# Reading an antibody interface with a MoaD/ThiS family protein

The target is a MoaD/ThiS family protein from Chloroflexota: MGTKANVATVHIPAHWRDLAGGRETIEVSGNTLQRVLEGIAREAPELGAILMDGSTLRGEVAIAIDSEVTENDPLQPVPEGAEIFLIPAIAGGS

The starting antibody Fv, numbered sequentially along each chain (H: heavy, L: light, target residues unprefixed), is: VH: QVQLVQSGAEVKKPGASVKVSCKASGYTSKSYEFNWMRQAPGQGLEWMGWIMVFKGITKYADKFQGRVTFTLDTSISTAYMELSRLRSDDTAVYYCARRGYGTRAFAYWGQGTLVTVSS VL: DVVMTQSPLSLPVTLGQPASISCRSSQSVSTRDGITFLHWYLQKPGQSPQLLIYKVSNRYSGVPDRFSGSGSGTDFTLKISRVEAEDVGVYYCMQGLQFPRTFGQGTKLEIK

Predicted starting complex, target first:
């Protein structure tokens, strides 16, 4: 009857909102980091393309789960009701 | 144990600015955030915004956008809240707080900083 | 913004008697999958707020079991089964679903 999905709220920085139809947040299902990233790619394919290089998170992107920056482990648990923040790395060195 | 210790009370005139500090200590955490609330006399608590330690990412409540600035000195685990162009209705106790894991609730609070704005 | 409305605002209680505080949100504070981010804090005299109950009914670490939370939709209740002297203070509800986080006006509990 009902699917018991871990739904996370993904907060999108202003710089990338155009890649998600202008949305400030999206909700995705997933109980691991890998599943959440796959959910982002399905919900907002252009945003997914910025975050991922193949099956791995790009080095230019950080992800915080409930304010704790991840180690980018694909099997890292994502708790029920998590707030996820996508964080662009600072481009350029100067 | 996580502790948040804030700077002392301040008395300001209208039009001035105030900068309140909040120092985190107790255990090592690689990444976390500081939330800021205030509590005016006779009124409830009001969320002002937050700053994430990682990269100094901020979000400000619309009411304070343009008047409040959050900053960090990560070398001493300290966050700052600066409120400018003070008015008498900015008189309040200002709190920093940190959420509990997985709850979106504020589990750790500073002791509060009274800011009094009077002419 | 989600408006949180508490009642009563003043609650005198006889020691050992139960107390009940209501909190109503102006809109849902749940995710589409039913996780409800409604929290309760106690601010004792001269102290900072402290977390009592998170996500409607979960007691935070160290909170006595005489405190309980319940509710659904937009209507929530904090109950104290038997009020003790240390329970005096102002109780606030808060929603954590969306930004800005918003609090109720507070309920001042006093021993009469």
């Amino acid at each position: 009857m009902g699917t018991k999905a871990n739904v996370a709220t993904v907060h999108i920085p202003a710089h990338w909102r155009d890649l998600a139809g202008g949305r400030e947040t999206i909700e995705v299902s997933g109980n691991t980091l890998q599943r959440v990233l796959e959910g982002i790619a399905r919900e907002a394919p252009e945003l997914g393309a910025i975050l991922m290089d193949g099956s791995t998170l790009r080095g230019e992107v950080a992800i915080a789960i409930d304010s704790e920056v991840t180690e980018n482990d694909p099997l890292q648990p994502v708790p029920e009701g998590a707030e996820i923040f996508l964080i662009p790395a600072i481009a350029g060195g100067s | 144990q996580v502790q948040l210790v804030q700077s002392g009370a301040e008395v300001k005139k209208p039009g001035a600015s105030v900068k309140v500090s909040c120092k985190a200590s107790g255990y090592t955490s690689k990444s976390y955030e500081f939330n800021w609330m205030r509590q005016a006399p006779g009124q409830g608590l009001e969320w002002m915004g937050w700053i994430m330690v990682f990269k100094g990412i901020t979000k400000y409540a619309d009411k304070f956008q343009g008047r409040v600035t959050f900053t960090l000195d990560t070398s001493i685990s300290t966050a700052y809240m600066e409120l400018s162009r003070l008015r008498s209705d900015d008189t309040a106790v200002y709190y920093c707080a940190r959420r509990g894991y997985g709850t979106r609730a504020f589990a750790y609070w500073g002791q509060g900083t009274l800011v009094t704005v009077s002419s | 913004d989600v408006v949180m409305t508490q009642s009563p605002l003043s609650l005198p209680v006889t020691l050992g008697q139960p107390a009940s505080i209501s909190c109503r949100s102006s809109q849902s504070v749940s995710t589409r999958d039913g996780i409800t981010f409604l929290h309760w804090y106690l601010q004792k005299p001269g102290q900072s707020p402290q977390l009592l109950i998170y996500k409607v009914s979960n007691r935070y670490s160290g909170v006595p079991d005489r405190f309980s939370g319940s509710g659904s939709g937009t209507d929530f209740t904090l109950k104290i089964s038997r009020v003790e002297a240390e329970d005096v203070g102002v109780y606030y509800c808060m929603q954590g679903l969306q930004f800005p986080r918003t609090f109720g006006q507070g309920t001042k509990l006093e021993i009469k």

Every structure and binding outcome here is computed rather than measured.

## The heavy-chain CDR3 loop

Round 1. What does H:Y101→F do to affinity for the target?

Prediction: It leaves affinity about where it is, and the starting design stays. H:Y101 rests against target P79, whereas phenylalanine only grazes E68. Neither the tyrosine hydroxyl nor the proline contact seems to contribute much.

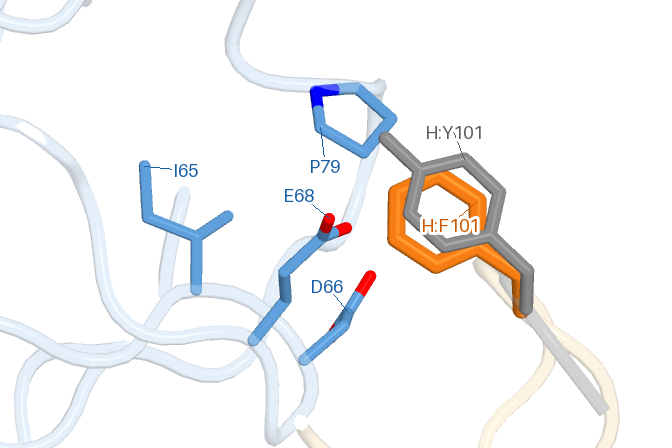
H:Y101→F is shown with the old side chain in gray, the new one in orange and target I65, D66, E68 and P79 in blue. Only one of the repeated predictions is pictured each time, with dashes for its possible hydrogen bonds; some don't hold up in repeat predictions, and the text doesn't count them.

Round 2. Is H:R99→K bad news for binding?

Prediction: It is neither good nor bad, and the substitution is not kept. H:R99 lies against target D66 and forms salt bridges with D66 and E83. Lysine retains the bridge to E83, which suggests that a positive charge reaching this glutamate is enough.

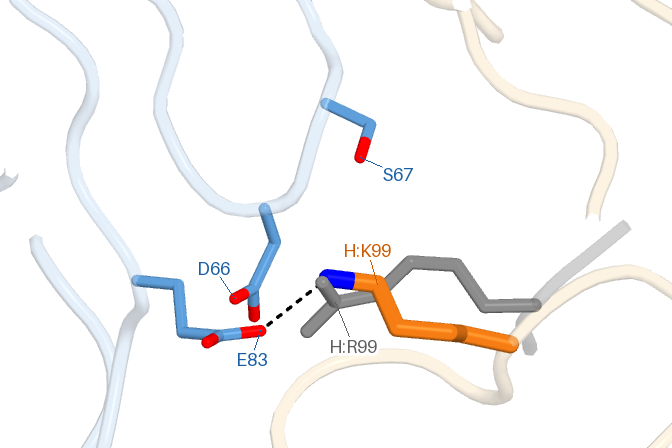
H:R99→K is shown with target D66, S67 and E83.

Round 3. Does the H:R99→Y variant hold on to the target more tightly?

Prediction: Seemingly not; its grip loosens greatly, so arginine stays. Tyrosine cannot form the salt bridges to target D66 and E83, and the variant has no reliable modelled placement. Since lysine is tolerated, the lost charge is a likely cause, though the bulky ring may add to it.

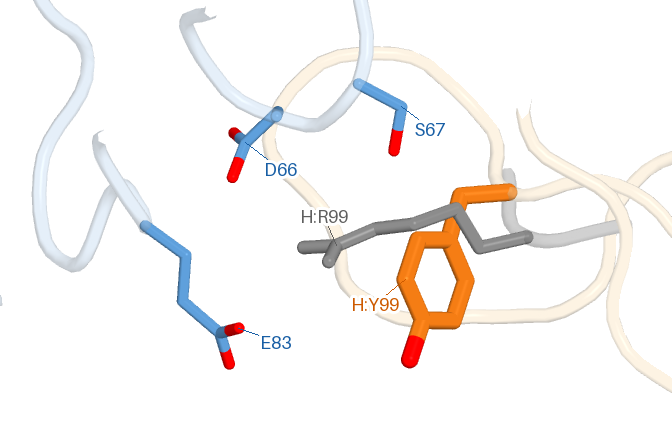
H:R99→Y appears beside target D66, S67 and E83.

Round 4. If H:R99→N is the only difference from the best design so far, does binding remain the same?

Prediction: No, it decreases sharply, and the variant is dropped. The complex is again too uncertain for new contacts to be read. A small neutral side chain fares as poorly as a large one, pointing to charge as what target D66 and E83 require.

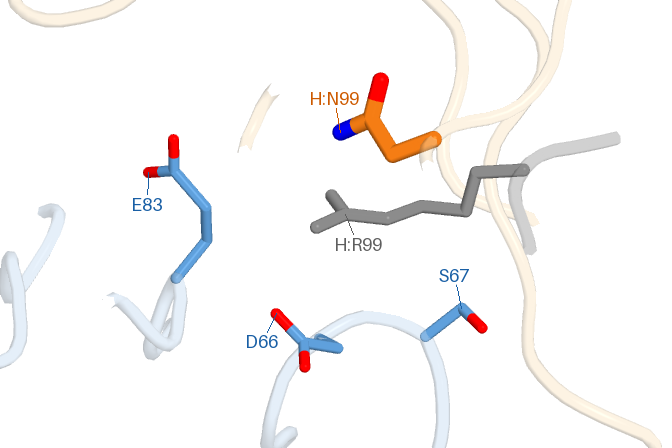
H:R99→N is drawn with target D66, S67 and E83.

Round 5. What does H:Y101→D do to affinity?

Prediction: It reduces affinity, and tyrosine stays. The ring that meets target P79 is gone, and no dependable binding arrangement emerges. Phenylalanine gives up that contact harmlessly, so the cost probably comes from losing aromatic bulk or from bringing a negative charge toward an acidic surface.

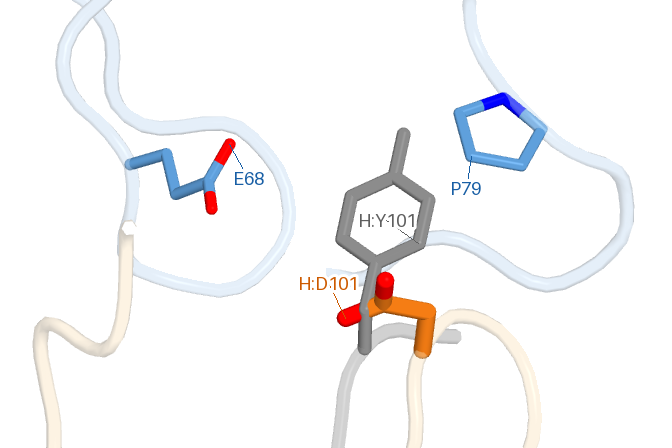
H:Y101→D is shown with target E68 and P79.

## The rim of the interface

Round 6. Is H:Y32→K bad news for binding?

Prediction: No, it is good news, and this becomes the best design so far. H:Y32 only brushes target S67, and lysine only brushes D66 and S67, so direct contacts do not explain the gain. Longer-range attraction to the acidic loop carrying D66 and E68 is a plausible reason.

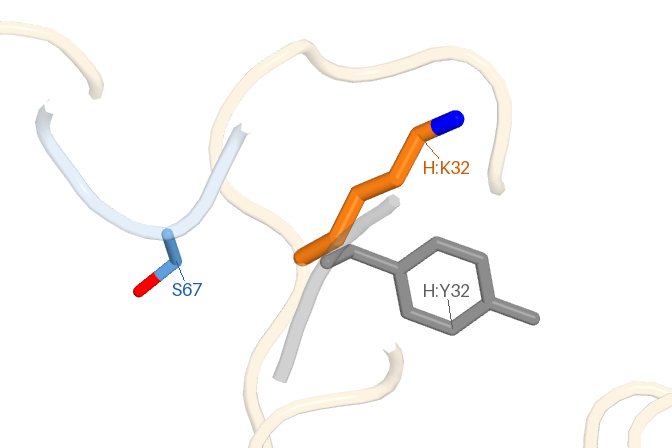
H:Y32→K appears beside target S67.

Round 7. Does a variant with H:K30→T, H:K55→G and L:I35→V hold on more tightly?

Prediction: Seemingly not; its grip loosens, and the set is discarded. H:K30 skims target D66 and E68, while threonine makes no lasting contact. H:K55 lies against A91 and G92, while glycine scarcely reaches G93. L:V35 meets E80 as isoleucine does.

Elsewhere, H:K32 settles against S67 and E68, and L:F99 trades F85 for E83. Removing lysines near an acidic target could be the cost, as could the altered packing, but no substitution is tested alone.

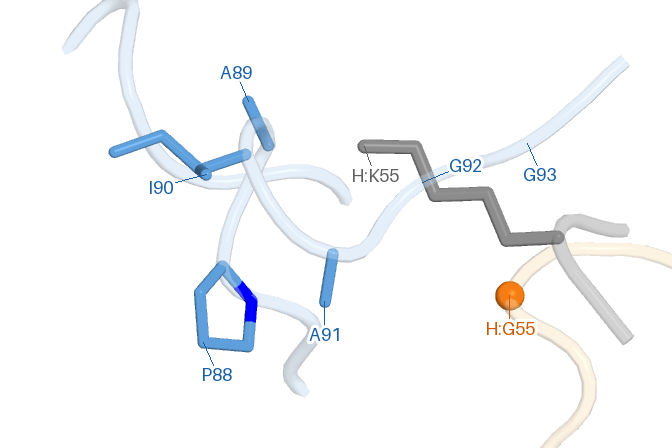
H:K55→G is shown with target P88, A89, I90, A91, G92 and G93.

## Aromatic side chains on the target's strands

Round 8. If L:F99→G is the only change, does binding remain the same?

Prediction: No, it falls steeply, so phenylalanine stays. The ring of L:F99 sits against target H11 and F85, and with glycine the antibody cannot be placed with confidence. The likely cause is a gap in the aromatic packing, perhaps together with a floppier loop.

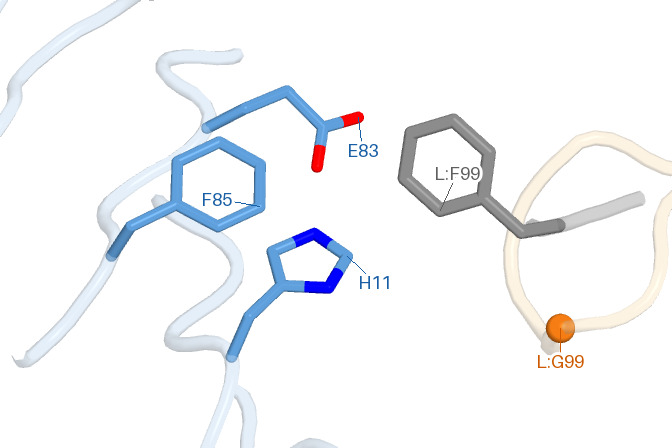
L:F99→G is drawn with target H11, E83 and F85.

Round 9. What does H:F54→Y do to affinity?

Prediction: It raises affinity, and H:Y54 joins H:K32 in the best design so far. Either ring covers the hydrophobic patch of target A62, V69 and I87. Elsewhere, H:K32 gains contact with E68 and L:F99 with E83. The added hydroxyl shows no hydrogen bond to the target, so the local contacts leave the gain unexplained; a small shift in how the antibody sits is one possibility.

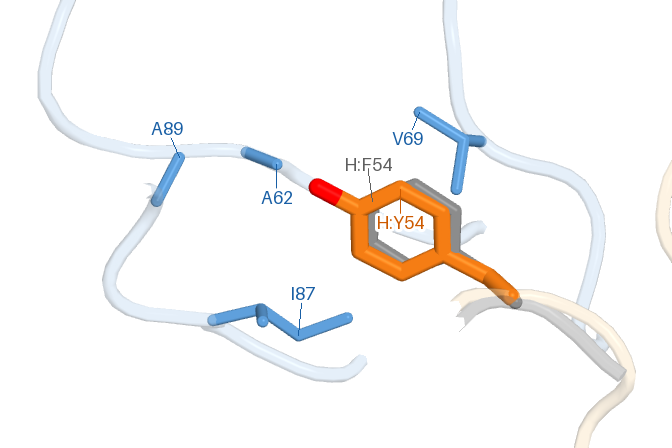
H:F54→Y is shown with target A62, V69, I87 and A89.

Round 10. Is pairing H:W50→E with L:F37→T bad news for binding?

Prediction: Yes, it is very bad news, and neither is kept. H:W50 normally leans on target F85 and L:F37 on G81, but the variant yields no trustworthy complex. Both substitutions replace broad rings with smaller polar groups, and glutamate beside a phenylalanine seems a poor match. Their shares of the loss cannot be separated.

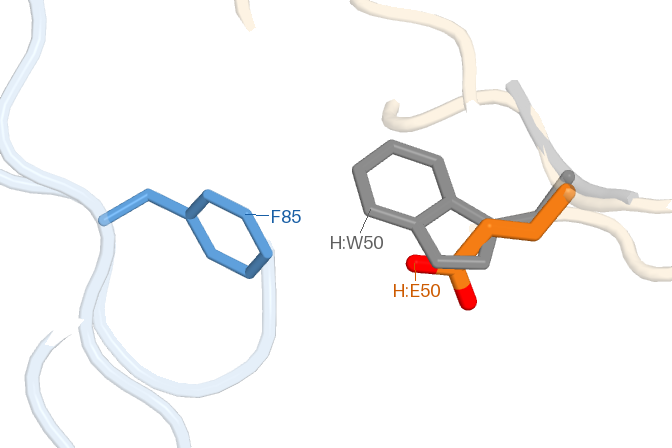
H:W50→E is shown with target F85, with the variant laid onto the earlier design's pose.

## The CDR1 loops and their neighbours

Round 11. Does a variant with H:K30→T, L:T31→L and L:D33→S hold on more tightly?

Prediction: Seemingly yes, and all three carry forward. Neither H:K30 nor H:T30 engages the target steadily here. L:L31 meets target V7 and E27 as threonine does, but with a larger nonpolar side chain. L:S33 keeps the contact that aspartate makes with V7 and adds a hydrogen bond to E80.

The gain comes despite the loss of the L:K55 salt bridge to E80 and the L:F99 contact with E83. Replacing an acid near E80 with a hydrogen-bond donor may help, as may fuller packing on V7, but the credit belongs to the set.

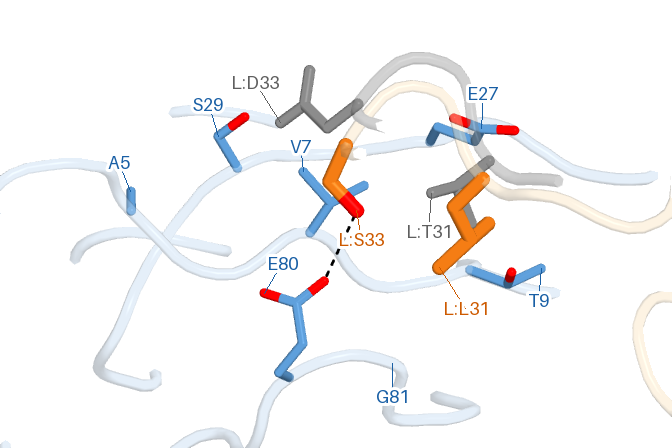
L:T31→L and L:D33→S are shown with target A5, V7, T9, E27, S29, E80 and G81.

Round 12. If H:E33→R, H:Y54→F and L:S33→H are the only differences from the best design so far, does binding remain the same?

Prediction: No, it drops a long way, and all three are rejected. Beforehand, H:E33 hydrogen-bonds to target S67, H:Y54 covers A62, V69 and I87, and L:S33 touches V7 and bonds to E80. Afterwards the placement is too uncertain to interpret. Phenylalanine undoes round 9, and the larger arginine and histidine may fit poorly where shorter side chains make hydrogen bonds.

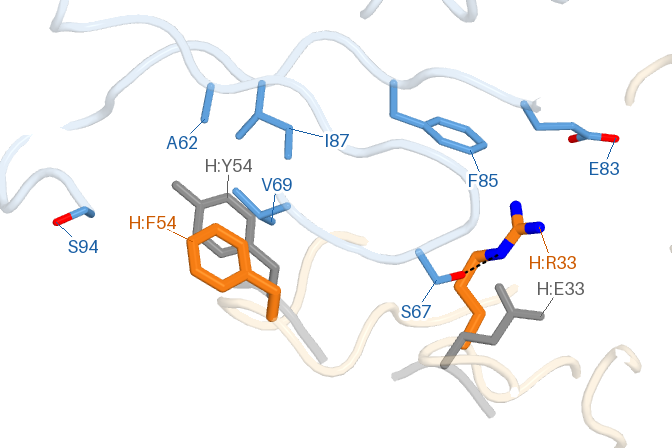
H:Y54→F and H:E33→R are drawn with target A62, S67, V69, E83, F85, I87 and S94.

Round 13. What do L:F37→K and L:F99→Y together do to affinity?

Prediction: They reduce it greatly, so both phenylalanines stay. L:K37 still lies against target G81 and adds a hydrogen bond to its backbone. L:Y99 keeps target H11 and hydrogen-bonds to E83, but leaves F85.

The heavy chain adjusts too. H:R99 loses its salt bridge to D66, and H:K32 gains contact with S67. H:R104 exchanges hydrogen bonds to T9 and the G81 backbone for a bridge to D66 and a bond to the E80 backbone. The new polar contacts apparently fail to repay the lost aromatic packing and the disturbed arginines.

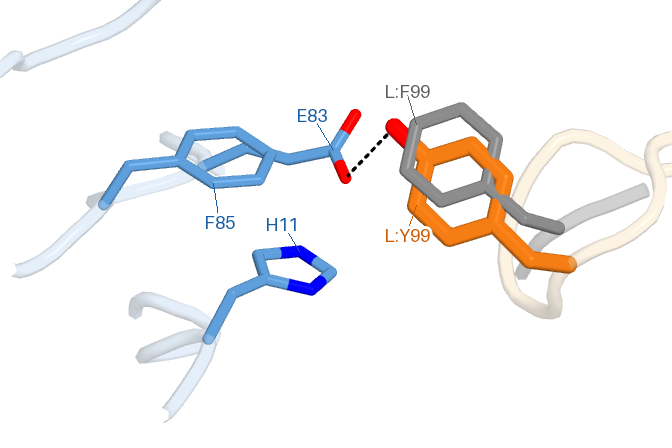
L:F99→Y appears with target H11, E83 and F85.

Round 14. Is L:I35→R bad news for binding?

Prediction: It is neither good nor bad, and isoleucine stays. Both side chains rest on target E80, and H:S31 picks up a hydrogen bond to the D66 backbone. Arginine forms no salt bridge with E80, so simply placing a positive charge near an acid seems not to be enough.

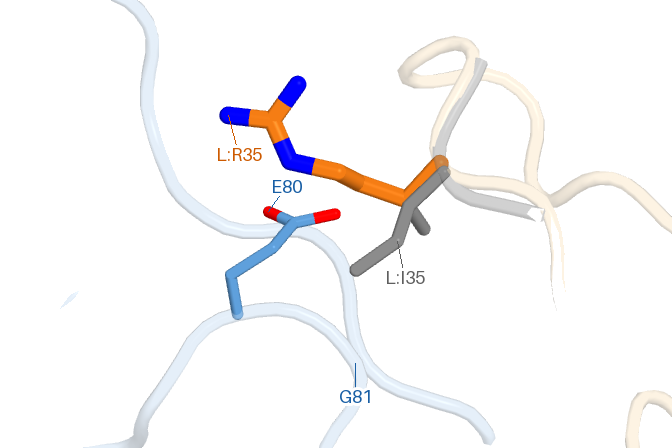
L:I35→R is shown with target E80 and G81.

Round 15. Does a variant with L:I35→V and L:L97→H hold on more tightly?

Prediction: Seemingly yes, and both enter the best design so far. Valine preserves the contact with target E80. L:L97 has only a glancing contact with E83, and histidine an equally faint one with E27, so the contacts offer little explanation. The same valine is part of the losing set in round 7, a reminder that a group's outcome need not describe each member.

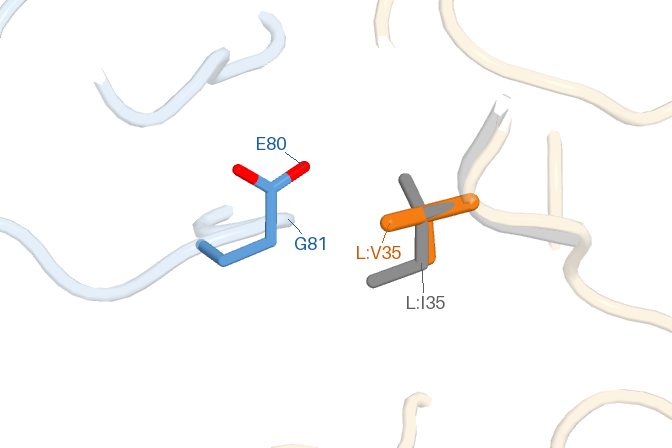
L:I35→V is drawn with target E80 and G81.

## The surface around target S67 and F85

Round 16. If H:E33→N and L:F99→V are the only changes, does binding remain the same?

Prediction: No, it decreases, and the pair is set aside. H:N33 keeps the hydrogen bond that glutamate makes to target S67 and also nestles against that residue. L:V99 loses F85 and hardly reaches target H11. Lost ring packing is the likelier cause and agrees with round 8, although this pair does not isolate it.

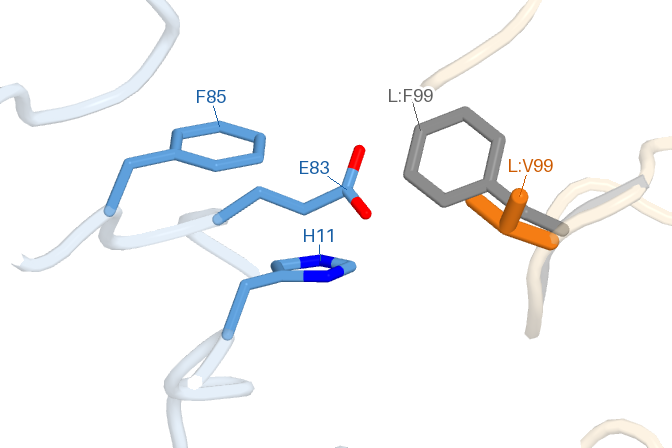
L:F99→V is shown with target H11, E83 and F85.

Round 17. What do H:W50→V, H:M52→K and H:R104→N do to affinity?

Prediction: They reduce it severely, and none is kept. In the best design so far, H:W50 meets target F85, and H:M52 spans A64, S67 and F85. H:R104 forms a salt bridge with E83 and hydrogen bonds to T9 and the G81 backbone.

The variant has no convincing modelled fit. Shrinking the tryptophan, putting a charge on a nonpolar patch and removing the arginine could each contribute.

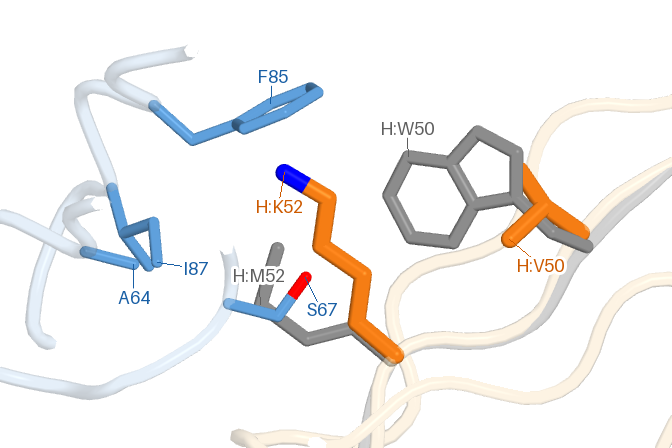
H:M52→K and H:W50→V are shown with target A64, S67, F85 and I87, with the variant laid onto the earlier design's pose.

Round 18. Is H:M52→Q bad news for binding?

Prediction: Yes, it is bad news, and methionine stays. Glutamine keeps the contact with target S67 and adds a hydrogen bond to it, but gives up A64 and F85. H:Y54 picks up A64 without making good the loss. Since glutamine and methionine are similar in size, nonpolar character is probably what matters here.

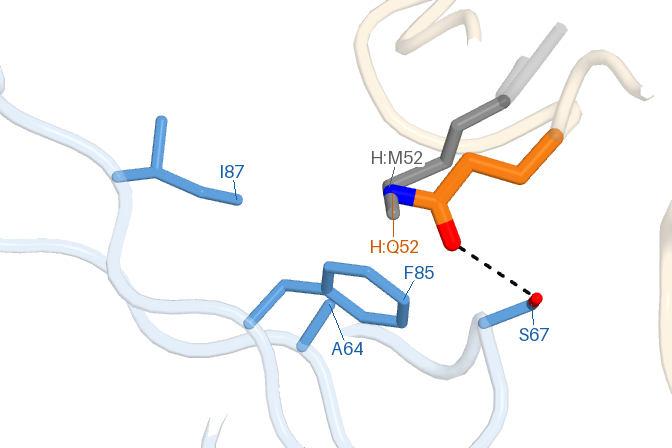
H:M52→Q appears with target A64, S67, F85 and I87.

## The interface as a whole

The best design overall comes from round 15 and is predicted to bind far better than the start. It carries H:K30→T, H:Y32→K, H:F54→Y, L:T31→L, L:D33→S, L:I35→V and L:L97→H, and its interface is modelled with confidence.

Its sequence is: VH: QVQLVQSGAEVKKPGASVKVSCKASGYTSTSKEFNWMRQAPGQGLEWMGWIMVYKGITKYADKFQGRVTFTLDTSISTAYMELSRLRSDDTAVYYCARRGYGTRAFAYWGQGTLVTVSS VL: DVVMTQSPLSLPVTLGQPASISCRSSQSVSLRSGVTFLHWYLQKPGQSPQLLIYKVSNRYSGVPDRFSGSGSGTDFTLKISRVEAEDVGVYYCMQGHQFPRTFGQGTKLEIK

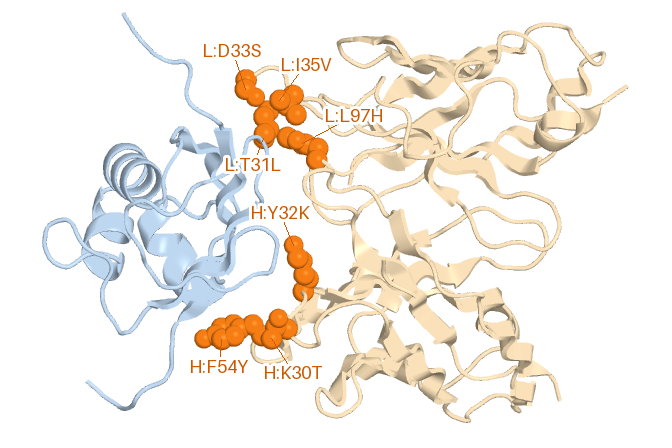
The whole final complex is shown with the target in pale blue, the binder in pale orange and the side chains that differ from the start as orange spheres.

The predictions favor aromatic and nonpolar side chains over the target's strands. H:W50, H:M52 and L:F99 gather around F85, while H:Y54 covers A62, V69 and I87, with H:I57 also on I87. Single substitutions support methionine at H:52, phenylalanine at L:99 and tyrosine at H:54. The case for H:W50, and for L:F37 against G81, rests on combined changes.

They also favor positive charge that reaches the target's acids. H:99 takes arginine or lysine, and H:R104 and L:R101 join it in pairing with E83. H:K32 forms a salt bridge with E68 in the final model. Around these, the preferred design has hydrogen bonds from H:E33 to S67 and from L:S33 to E80, with L:L31 on V7 and L:R32 bonding to E27 and S29. H:101 accepts either tyrosine or phenylalanine, and L:35 appears tolerant.

The predictions argue against a neutral residue at H:99, an aspartate at H:101, and smaller or more polar side chains around F85, even when the exchange offers a new hydrogen bond.